Designing a minibinder against a tRNA adenosine deaminase-associated protein

An arginine stands out from a helix on the target, a positive charge in a site otherwise rich in aspartate and glutamate. A second arginine lies farther along, and exposed leucines offer small nonpolar patches. The target is a tRNA adenosine deaminase-associated protein from Streptosporangiales, possibly just one domain of it, and the binder is an 87-residue helical miniprotein. Every structure here is computed, and every effect reflects how a model rates the predicted interface, with nothing measured.

Target sequence: MPYFSVAFARSDAGWIGTETDLTEVAGLDDITDIMRETAVETAGDTVLLLVEEEDEWFAVVRLDDGEDPRVFLSDPRAALGSDLARMLHEQIGDVDEVPTDDPVGDAGLLSDLGTAPDKLTELGERTLPGDALSAIAERAGFAEEYDRLR

Starting binder: SERRKRLEKKAKEIKEYLKEKGIEDGLLFFRLDKVLQVAGSEIRNSPRGQEIIKRRAKKLKEEAEKVIKDPEIRKKVIEAVEKEIAN

Modelled complex:
Amino acid sequence: MPYFSVAFARSDAGWIGTETDLTEVAGLDDITDIMRETAVETAGDTVLLLVEEEDEWFAVVRLDDGEDPRVFLSDPRAALGSDLARMLHEQIGDVDEVPTDDPVGDAGLLSDLGTAPDKLTELGERTLPGDALSAIAERAGFAEEYDRLR
Amino acid sequence: SERRKRLEKKAKEIKEYLKEKGIEDGLLFFRLDKVLQVAGSEIRNSPRGQEIIKRRAKKLKEEAEKVIKDPEIRKKVIEAVEKEIAN
């Protein structure tokens, strides 16, 4: 598999992580269905999907109960060579713009989970995607669980 | 770091050369930026960094073969990148 993806749901007992398989998803609805299943199974109020592909780009998708998904994508140009990145970019809603190398989406989606917007933007711009996801997991408090799935 | 800034400048120079030759391709430019990004990073000489460089360089070569039809232009771009990887 050229990508790594995991879902983390926050429950009363802490964060519960699981590997996700996105190889057969056809669009964002399939991705959010997987995240909703994780939330139901854990009685969780927040689900994070962490994705990276061969250390070239990463994304974070956040789903809170009753809300639309929020997406951060480290490099929108990844959509030119990855169907998964394209699906995530389409959710952000900038599909008609010429891609830049700046991160796009909701840089604030991890603000209450240890990663301020300026830090998430910096991770998207300057940090290898695998290291960026590890830093996100550490700051959110599930580094040990993340390392077991990595 | 100074190396990272130098390689970012090198990537910009190669893209400007390609634009002057009428070649402006988003995926090619993405591949170029990605290989030089890791080549300019602190981990470039580590086993992990070398694996990433090799993988990204292969993807760049494949895209260059698709997009840069003039073999002399393609050779010049690939040699410039390989020089930075080796250093």
């Amino acid at each position: 598999m050229p990508y790594f993806s995991v879902a983390f749901a926050r429950s009363d007992a802490g964060w519960i992580g699981t590997e996700t398989d996105l190889t057969e998803v056809a669009g964002l609805d399939d991705i959010t269905d997987i995240m909703r299943e994780t939330a139901v199974e854990t009685a969780g109020d927040t689900v994070l999907l962490l994705v990276e592909e061969e250390d070239e780009w990463f994304a974070v998708v956040r789903l809170d109960d009753g809300e639309d998904p929020r997406v951060f994508l480290s490099d929108p140009r990844a959509a030119l060579g990855s169907d998964l990145a394209r699906m995530l970019h389409e959710q952000i809603g900038d599909v008609d713009e010429v891609p830049t190398d700046d991160p796009v989406g909701d840089a604030g989606l991890l603000s209450d989970l240890g990663t301020a917007p300026d830090k998430l933007t910096e991770l998207g711009e300057r940090t290898l995607p695998g290291d960026a996801l590890s830093a996100i997991a550490e700051r959110a408090g599930f580094a040990e669980e993340y390392d077991r799935l990595r | 770091s100074e190396r990272r800034k130098r390689l970012e400048k090198k990537a910009k120079e190669i893209k400007e050369y390609l634009k002057e030759k009428g070649i402006e391709d988003g995926l090619l430019f993405f591949r170029l930026d990605k290989v030089l990004q890791v080549a300019g990073s602190e981990i470039r000489n580590s086993p992990r960094g070398q694996e990433i460089i090799k993988r990204r360089a292969k993807k760049l070569k494949e895209e260059a073969e698709k997009v840069i039809k003039d073999p002399e232009i393609r050779k010049k771009v690939i040699e410039a990148v390989e020089k930075e990887i080796a250093n």

All mutations are in the binder. Each mutant is made from the running best, initially the starting design, and compared with it.

The first mutant has phenylalanine in place of Leu27 and glutamate in place of Arg31, and predicted binding is sharply reduced. Both sit on the second helix, where Leu27 rests against target Leu80 and Gly81 and Arg31 forms a salt bridge with target Glu56. The mutant cannot be placed reliably on the target. An acid facing Glu56 is a likely cause, though the bulkier ring may also fit poorly.

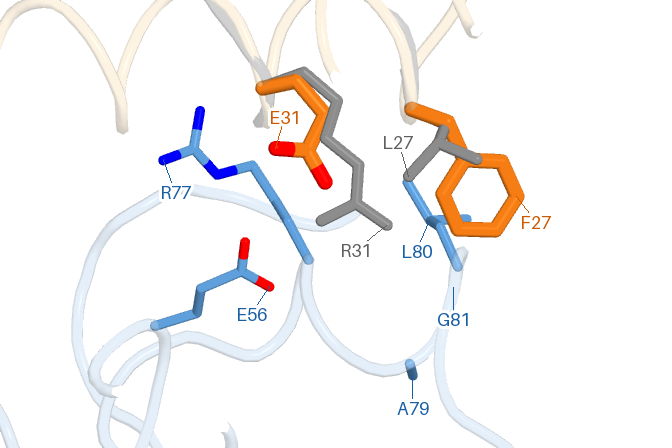
Phe27 and Glu31 overlaid on the earlier pose near target Glu56, Leu80 and Gly81, with old side chains gray, new ones orange and target residues blue. Dashes in these pictures mark polar contacts in a single prediction; the text follows the consensus of the predictions, so the two can differ.

With glutamine in place of Arg4, glutamate in place of Gly26 and alanine in place of Arg48, computed binding goes down. Gln4, on the first helix, removes a positive charge near target Arg126, while position 26, on the second, still only grazes target Leu80. Ala48, on the third, gives up salt bridges to target Asp55 and Asp131, which may outweigh any relief. Binder Asp33 also stops packing against target Arg77.

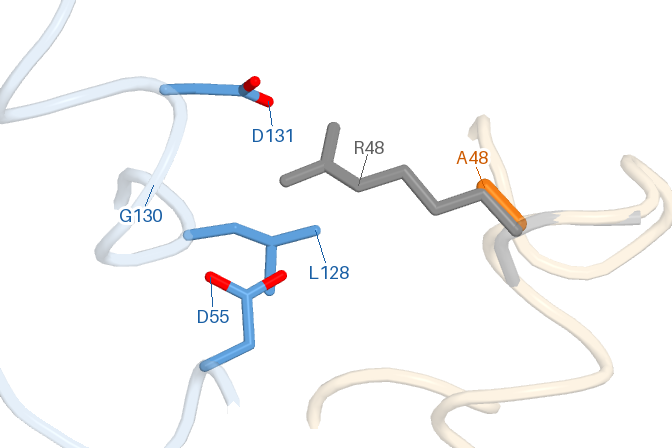
Alanine in place of Arg48, with target Asp55, Leu128 and Asp131.

Glutamine in place of Gly26, together with leucine in place of Asp33, is predicted to destabilize the complex. Gln26 gains packing against target Leu80. But Asp33, on the second helix, both lies against target Arg77 and pairs with its charge, whereas leucine hardly reaches it. That lost pairing plausibly costs more than is saved by removing an acid near target Asp101.

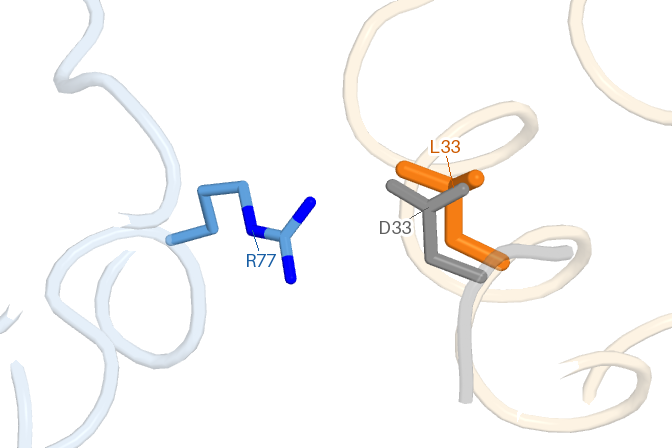
Leucine in place of Asp33, beside target Arg77.

Valine in place of Ile43 and aspartate in place of Arg55 leave predicted binding reduced. Ile43, in the loop after the second helix, leans on target Leu128, and the shorter valine nearly loses touch. Binder Arg55, on the third helix, packs against target Glu54 and hydrogen-bonds to its backbone; aspartate instead brings negative charge close to Glu54 and Glu56. Either change could hurt.

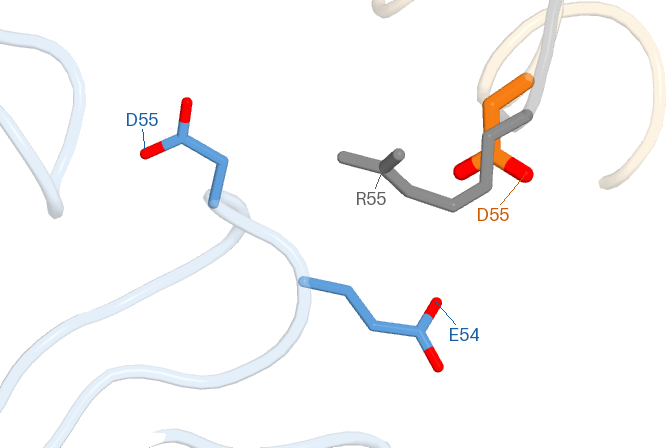
Aspartate in place of binder Arg55, near target Glu54 and Asp55.

Next come glutamate in place of Asp33 and glutamate in place of Lys59, and computed binding goes down steeply. No dependable pose emerges. Position 33 keeps the charge that suits target Arg77, although with a longer reach. The stronger suspect is position 59, on the third helix, where an acid replaces a lysine that bridges target Glu54 and Glu56.

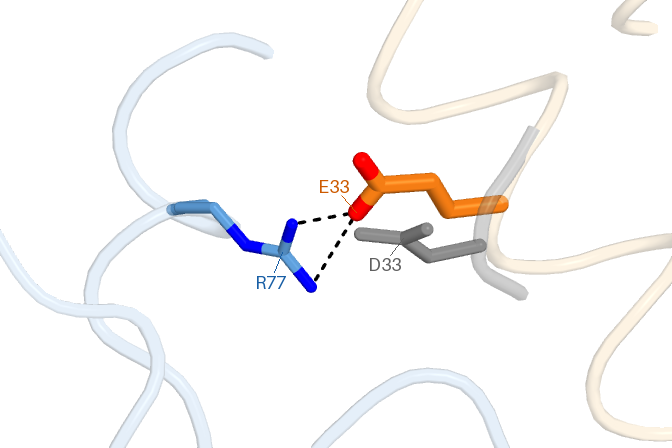
Glutamate in place of Asp33, beside target Arg77.

With tyrosine in place of Arg48 and valine in place of Ile52, predicted binding is improved. Tyr48 trades the arginine's salt bridges for a hydrogen bond to target Asp55, and Val52, also on the third helix, lets go of target Leu128. Elsewhere, binder Glu8 pairs with target Arg126, binder Glu24 packs against target Val98, and binder Phe30 against target Glu56, while the Leu27 contact with target Leu80 and the Arg55 bond to target Glu54 lapse. The gain may come from this wider resettling. Both mutations are carried forward.

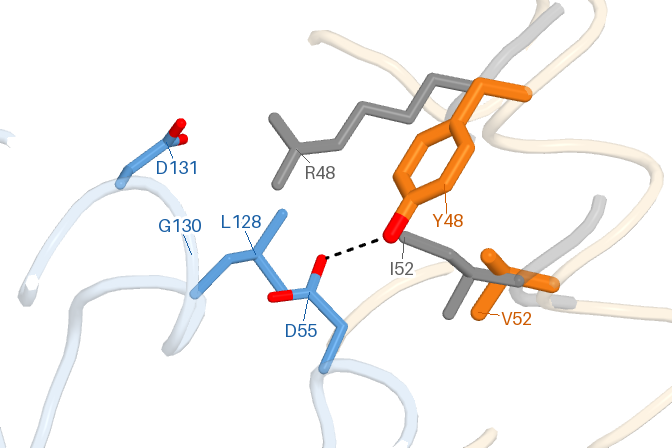
Tyrosine in place of Arg48 and valine in place of Ile52, with target Asp55, Leu128 and Asp131.

Leucine in place of Arg4, paired with serine in place of Ala57, is predicted to stabilize the complex. Neither Leu4 nor Ser57, on the third helix, makes a lasting contact, but binder Leu27 returns to target Leu80. Removing the repulsion between Arg4 and target Arg126 is a reasonable explanation, although the earlier mutant containing Gln4 shows that this relief does not guarantee a net gain. This becomes the running best.

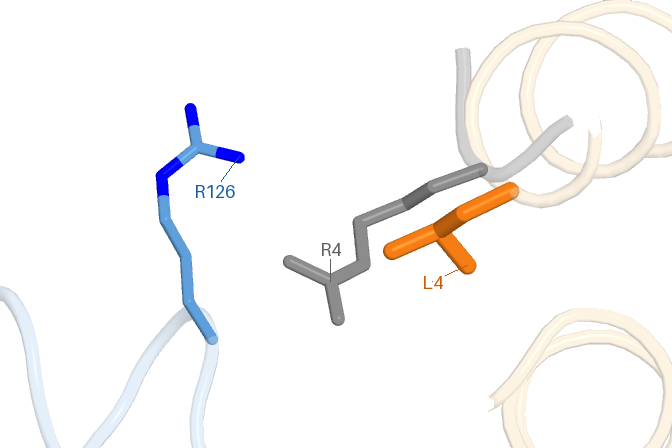
Leucine in place of Arg4, near target Arg126.

Glutamate in place of Gly26, now with threonine in place of Ser46, sends computed binding far down. Gly26 lies just within reach of target Arg77, Leu80 and the stretch from Glu97 to Pro99. Glu26 packs against Pro99, while binder Glu24, Leu27 and Phe30 each lose some packing, so a side chain here may nudge the binder out of position. Loop position 46 has no lasting contact before or after.

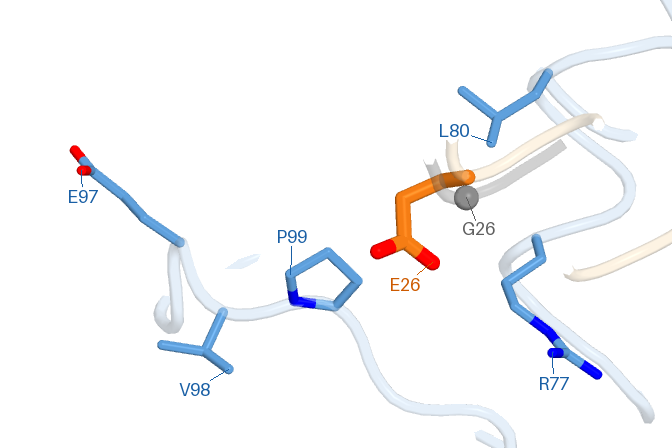
Glutamate in place of Gly26, among target Arg77, Leu80, Glu97, Val98 and Pro99.

For isoleucine in place of Glu8 and histidine in place of Leu27, predicted binding is greatly reduced. The model finds no convincing arrangement. Glu8, on the first helix, only brushes target Arg126 in the running best, but isoleucine removes a complementary charge there. Histidine puts a polar ring where leucine meets target Leu80 and Gly81, probably a poor match for that nonpolar patch.

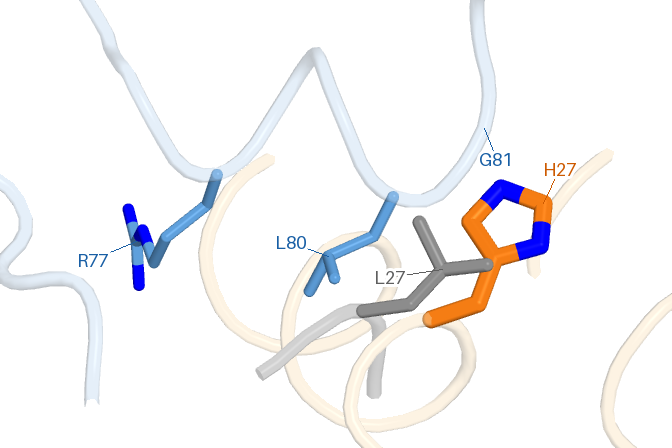
Histidine in place of Leu27, near target Arg77, Leu80 and Gly81.

Glutamine in place of Phe30 and arginine in place of Tyr48 are predicted to destabilize the complex severely. Phe30, on the second helix, lies across target Glu56, Asp75, Arg77 and Ala78, and Tyr48 touches and hydrogen-bonds to target Asp55. The mutant's position is uncertain. Since the starting design docks with Arg48, suspicion falls mainly on losing the broad phenyl ring.

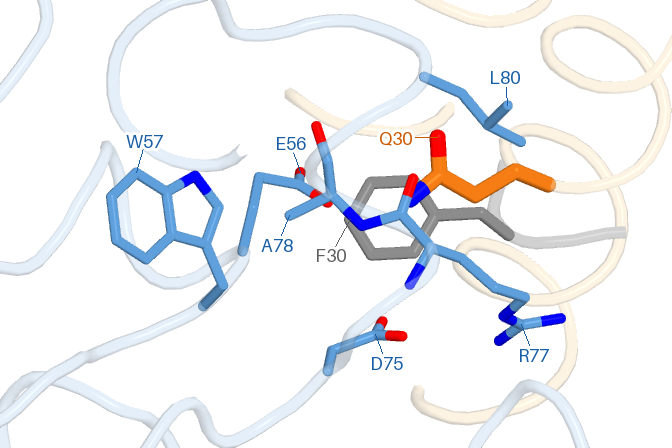
Glutamine in place of Phe30, with target Glu56, Asp75, Arg77 and Ala78.

With phenylalanine in place of Tyr17, leucine in place of Gln37 and glutamine in place of Ser41, computed binding goes up. Position 17, on the first helix, stays out of contact. Leu37, on the second, keeps the glutamine's packing against target Leu128 and adds target Arg126, while Gln41 reaches Leu128 from the loop. Fuller coverage of this patch probably helps. Binder Leu4 now meets Arg126 too, binder Lys15 pairs with target Asp101, and binder Lys34 packs against target Asp75, though binder Glu24, Leu27 and Asp33 lose some packing. All three mutations enter the running best.

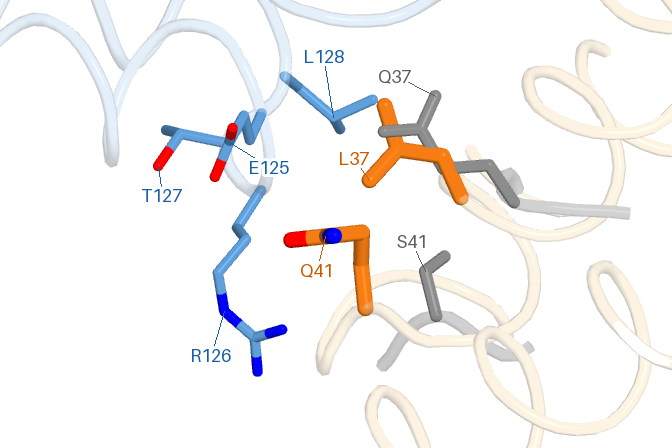
Leucine in place of Gln37 and glutamine in place of Ser41, against target Arg126 and Leu128.

Given tyrosine in place of Arg31 and glutamate in place of Gln41, predicted binding is strongly reduced. There is no trustworthy pose to inspect. Tyrosine cannot reproduce the salt bridge to target Glu56, and glutamate puts a charge where neutral glutamine lies against target Leu128. Both are plausible liabilities.

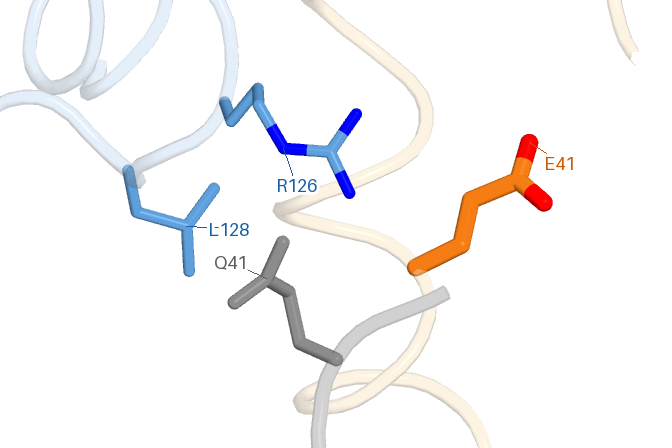
Glutamate in place of Gln41, overlaid on the earlier pose near target Arg126 and Leu128.

Histidine in place of Leu37 and phenylalanine in place of Tyr48 bring computed binding down a long way. His37 merely skims target Glu125 and Arg126, without the leucine's packing on Arg126 and Leu128. Phe48 lacks the hydroxyl that bonds to target Asp55. Binder Arg55 and Lys59 pick up target Glu54, but the recently gained contacts of binder Leu4, Lys15 and Lys34 disappear, suggesting a poorer fit overall.

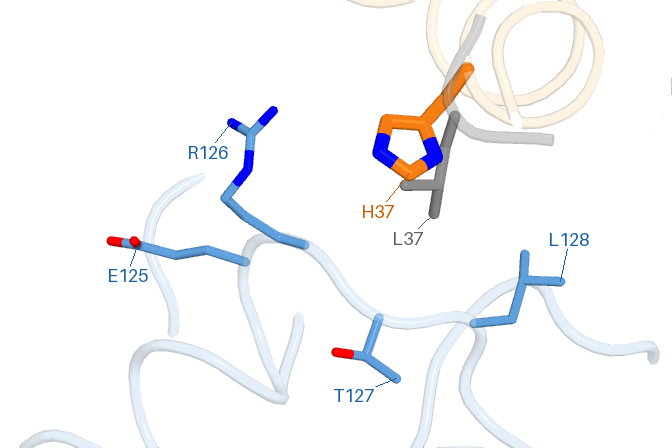
Histidine in place of Leu37, near target Glu125, Arg126 and Leu128.

Methionine in place of Lys34, combined with tryptophan in place of Tyr48, is predicted to destabilize the complex markedly. From the second helix, Lys34 forms a salt bridge with target Asp75 and a hydrogen bond to the backbone of target Glu56. Methionine keeps only the packing against Glu56, and Trp48 scarcely meets target Asp55. Binder Leu4 and Leu37 also slip off target Arg126. Nonpolar bulk seems a poor substitute for these polar links.

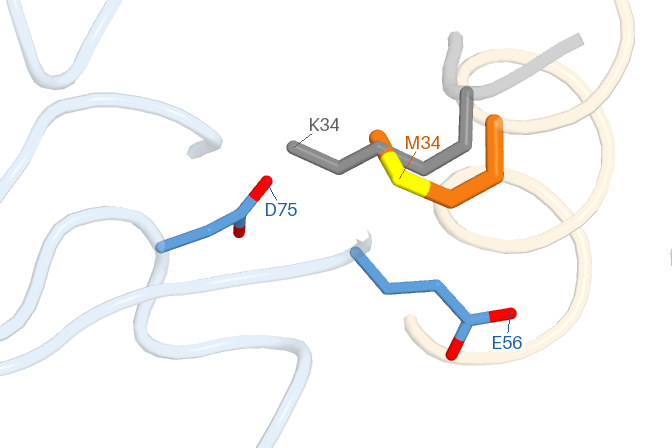
Methionine in place of Lys34, beside target Glu56 and Asp75.

When the binder carries glutamate in place of Lys34 and asparagine in place of Arg56, predicted binding is heavily reduced. Its placement becomes unreliable. Binder Arg56, on the third helix, bonds to the backbone of target Glu54 and Asp55 and pairs with target Glu56; asparagine is shorter and uncharged. Glu34 would suit nearby target Arg77 but face the acids Asp75 and Glu56, which presumably matter more.

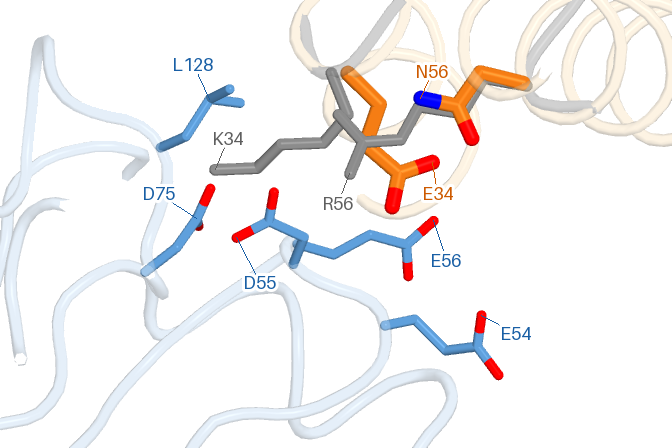
Glutamate in place of Lys34 and asparagine in place of binder Arg56, overlaid on the earlier pose near target Glu54, Asp55, Glu56 and Asp75.

With histidine in place of Arg31 and asparagine in place of Asp33, computed binding goes down sharply. The model no longer settles on a pose. Asparagine keeps the aspartate's shape without its charge, and histidine is short and mostly neutral. The likely cost is the loss of the salt bridges to target Glu56 and Arg77, though their shares cannot be separated.

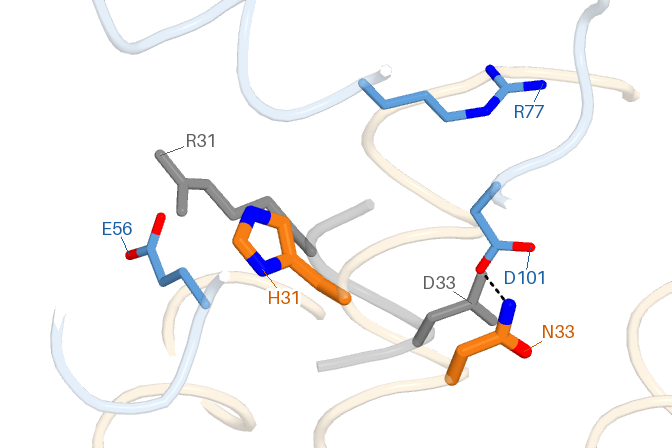
Histidine in place of Arg31 and asparagine in place of Asp33, with target Glu56, Arg77 and Asp101.

A mutant with glutamine in place of Phe30, arginine in place of Gln41 and lysine in place of Tyr48 has much reduced predicted binding. Again no clear pose results. Lysine could in principle pair with target Asp55, but the ring spanning target Glu56, Asp75, Arg77 and Ala78 is gone, and Arg41 would put a charge by target Leu128, near Arg126. Both mutants containing Gln30 fare alike, which points toward the ring without isolating it.

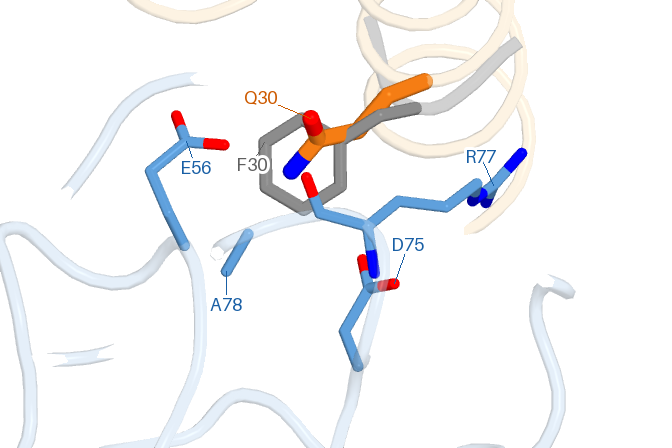
Glutamine in place of Phe30, among target Glu56, Asp75, Arg77 and Ala78.

Methionine in place of Phe29 and aspartate in place of Gln41 are predicted to destabilize the complex substantially. Position 29, on the second helix, only grazes target Arg77 either way, and Asp41 still packs against target Leu128. Binder Leu4 loses target Arg126, but the contacts do not explain so large a drop. A charge beside the leucine, or disturbed packing within the binder, could contribute.

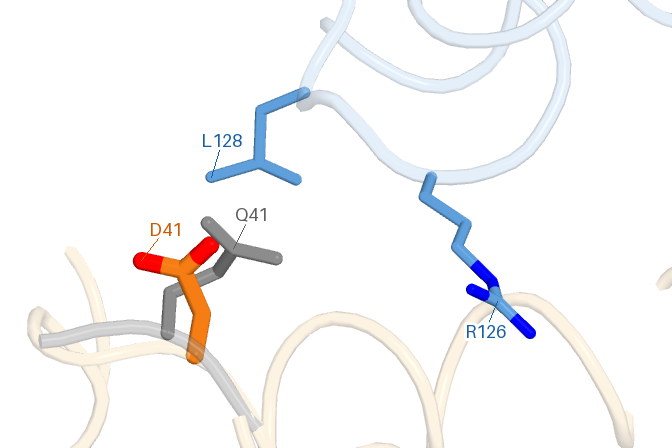
Aspartate in place of Gln41, near target Arg126 and Leu128.

The best design overall carries Leu4, Phe17, Leu37, Gln41, Tyr48, Val52 and Ser57. Its predicted binding is greatly improved over the start, and its interface is modelled with confidence.

Final binder: SERLKRLEKKAKEIKEFLKEKGIEDGLLFFRLDKVLLVAGQEIRNSPYGQEVIKRRSKKLKEEAEKVIKDPEIRKKVIEAVEKEIAN

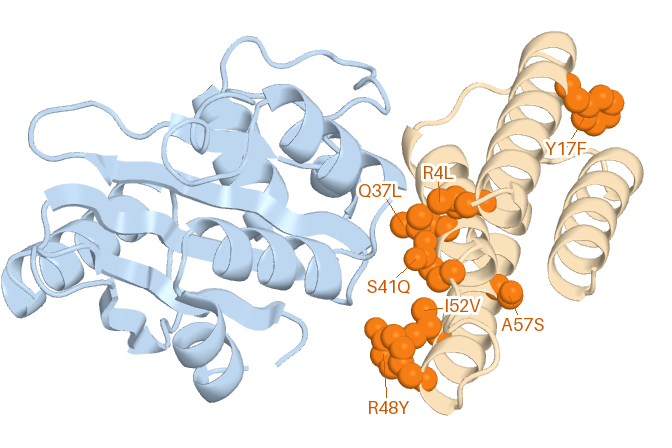
The final complex, with the target pale blue, the binder pale orange and side chains that differ from the start shown as orange spheres.

Because mutations always come in groups, the preferences at single positions remain inferences. The predictions favor a second helix that lays an aromatic ring, Phe30, across target Glu56, Asp75, Arg77 and Ala78, with Asp33 matching the charge of Arg77 and Leu27 covering target Leu80. They favor long, positive side chains at binder positions 31, 34, 56 and 59, facing the acidic cluster of target Glu54, Asp55, Glu56 and Asp75. Binder Tyr48 offers a hydroxyl to Asp55, and binder Lys15 pairs with target Asp101. Around target Arg126 and Leu128, the favored arrangement is uncharged packing from Leu4, Leu37, Gln41 and Ile43, with Glu8 supplying a countercharge to the arginine.

The predictions disfavor designs that turn acids toward the acidic cluster, give up the salt bridges of Arg31, Asp33 or Lys34, or lose the ring at position 30. They also argue for keeping glycine at 26, avoiding rings at 27 and histidine at 37, and leaving position 41 uncharged.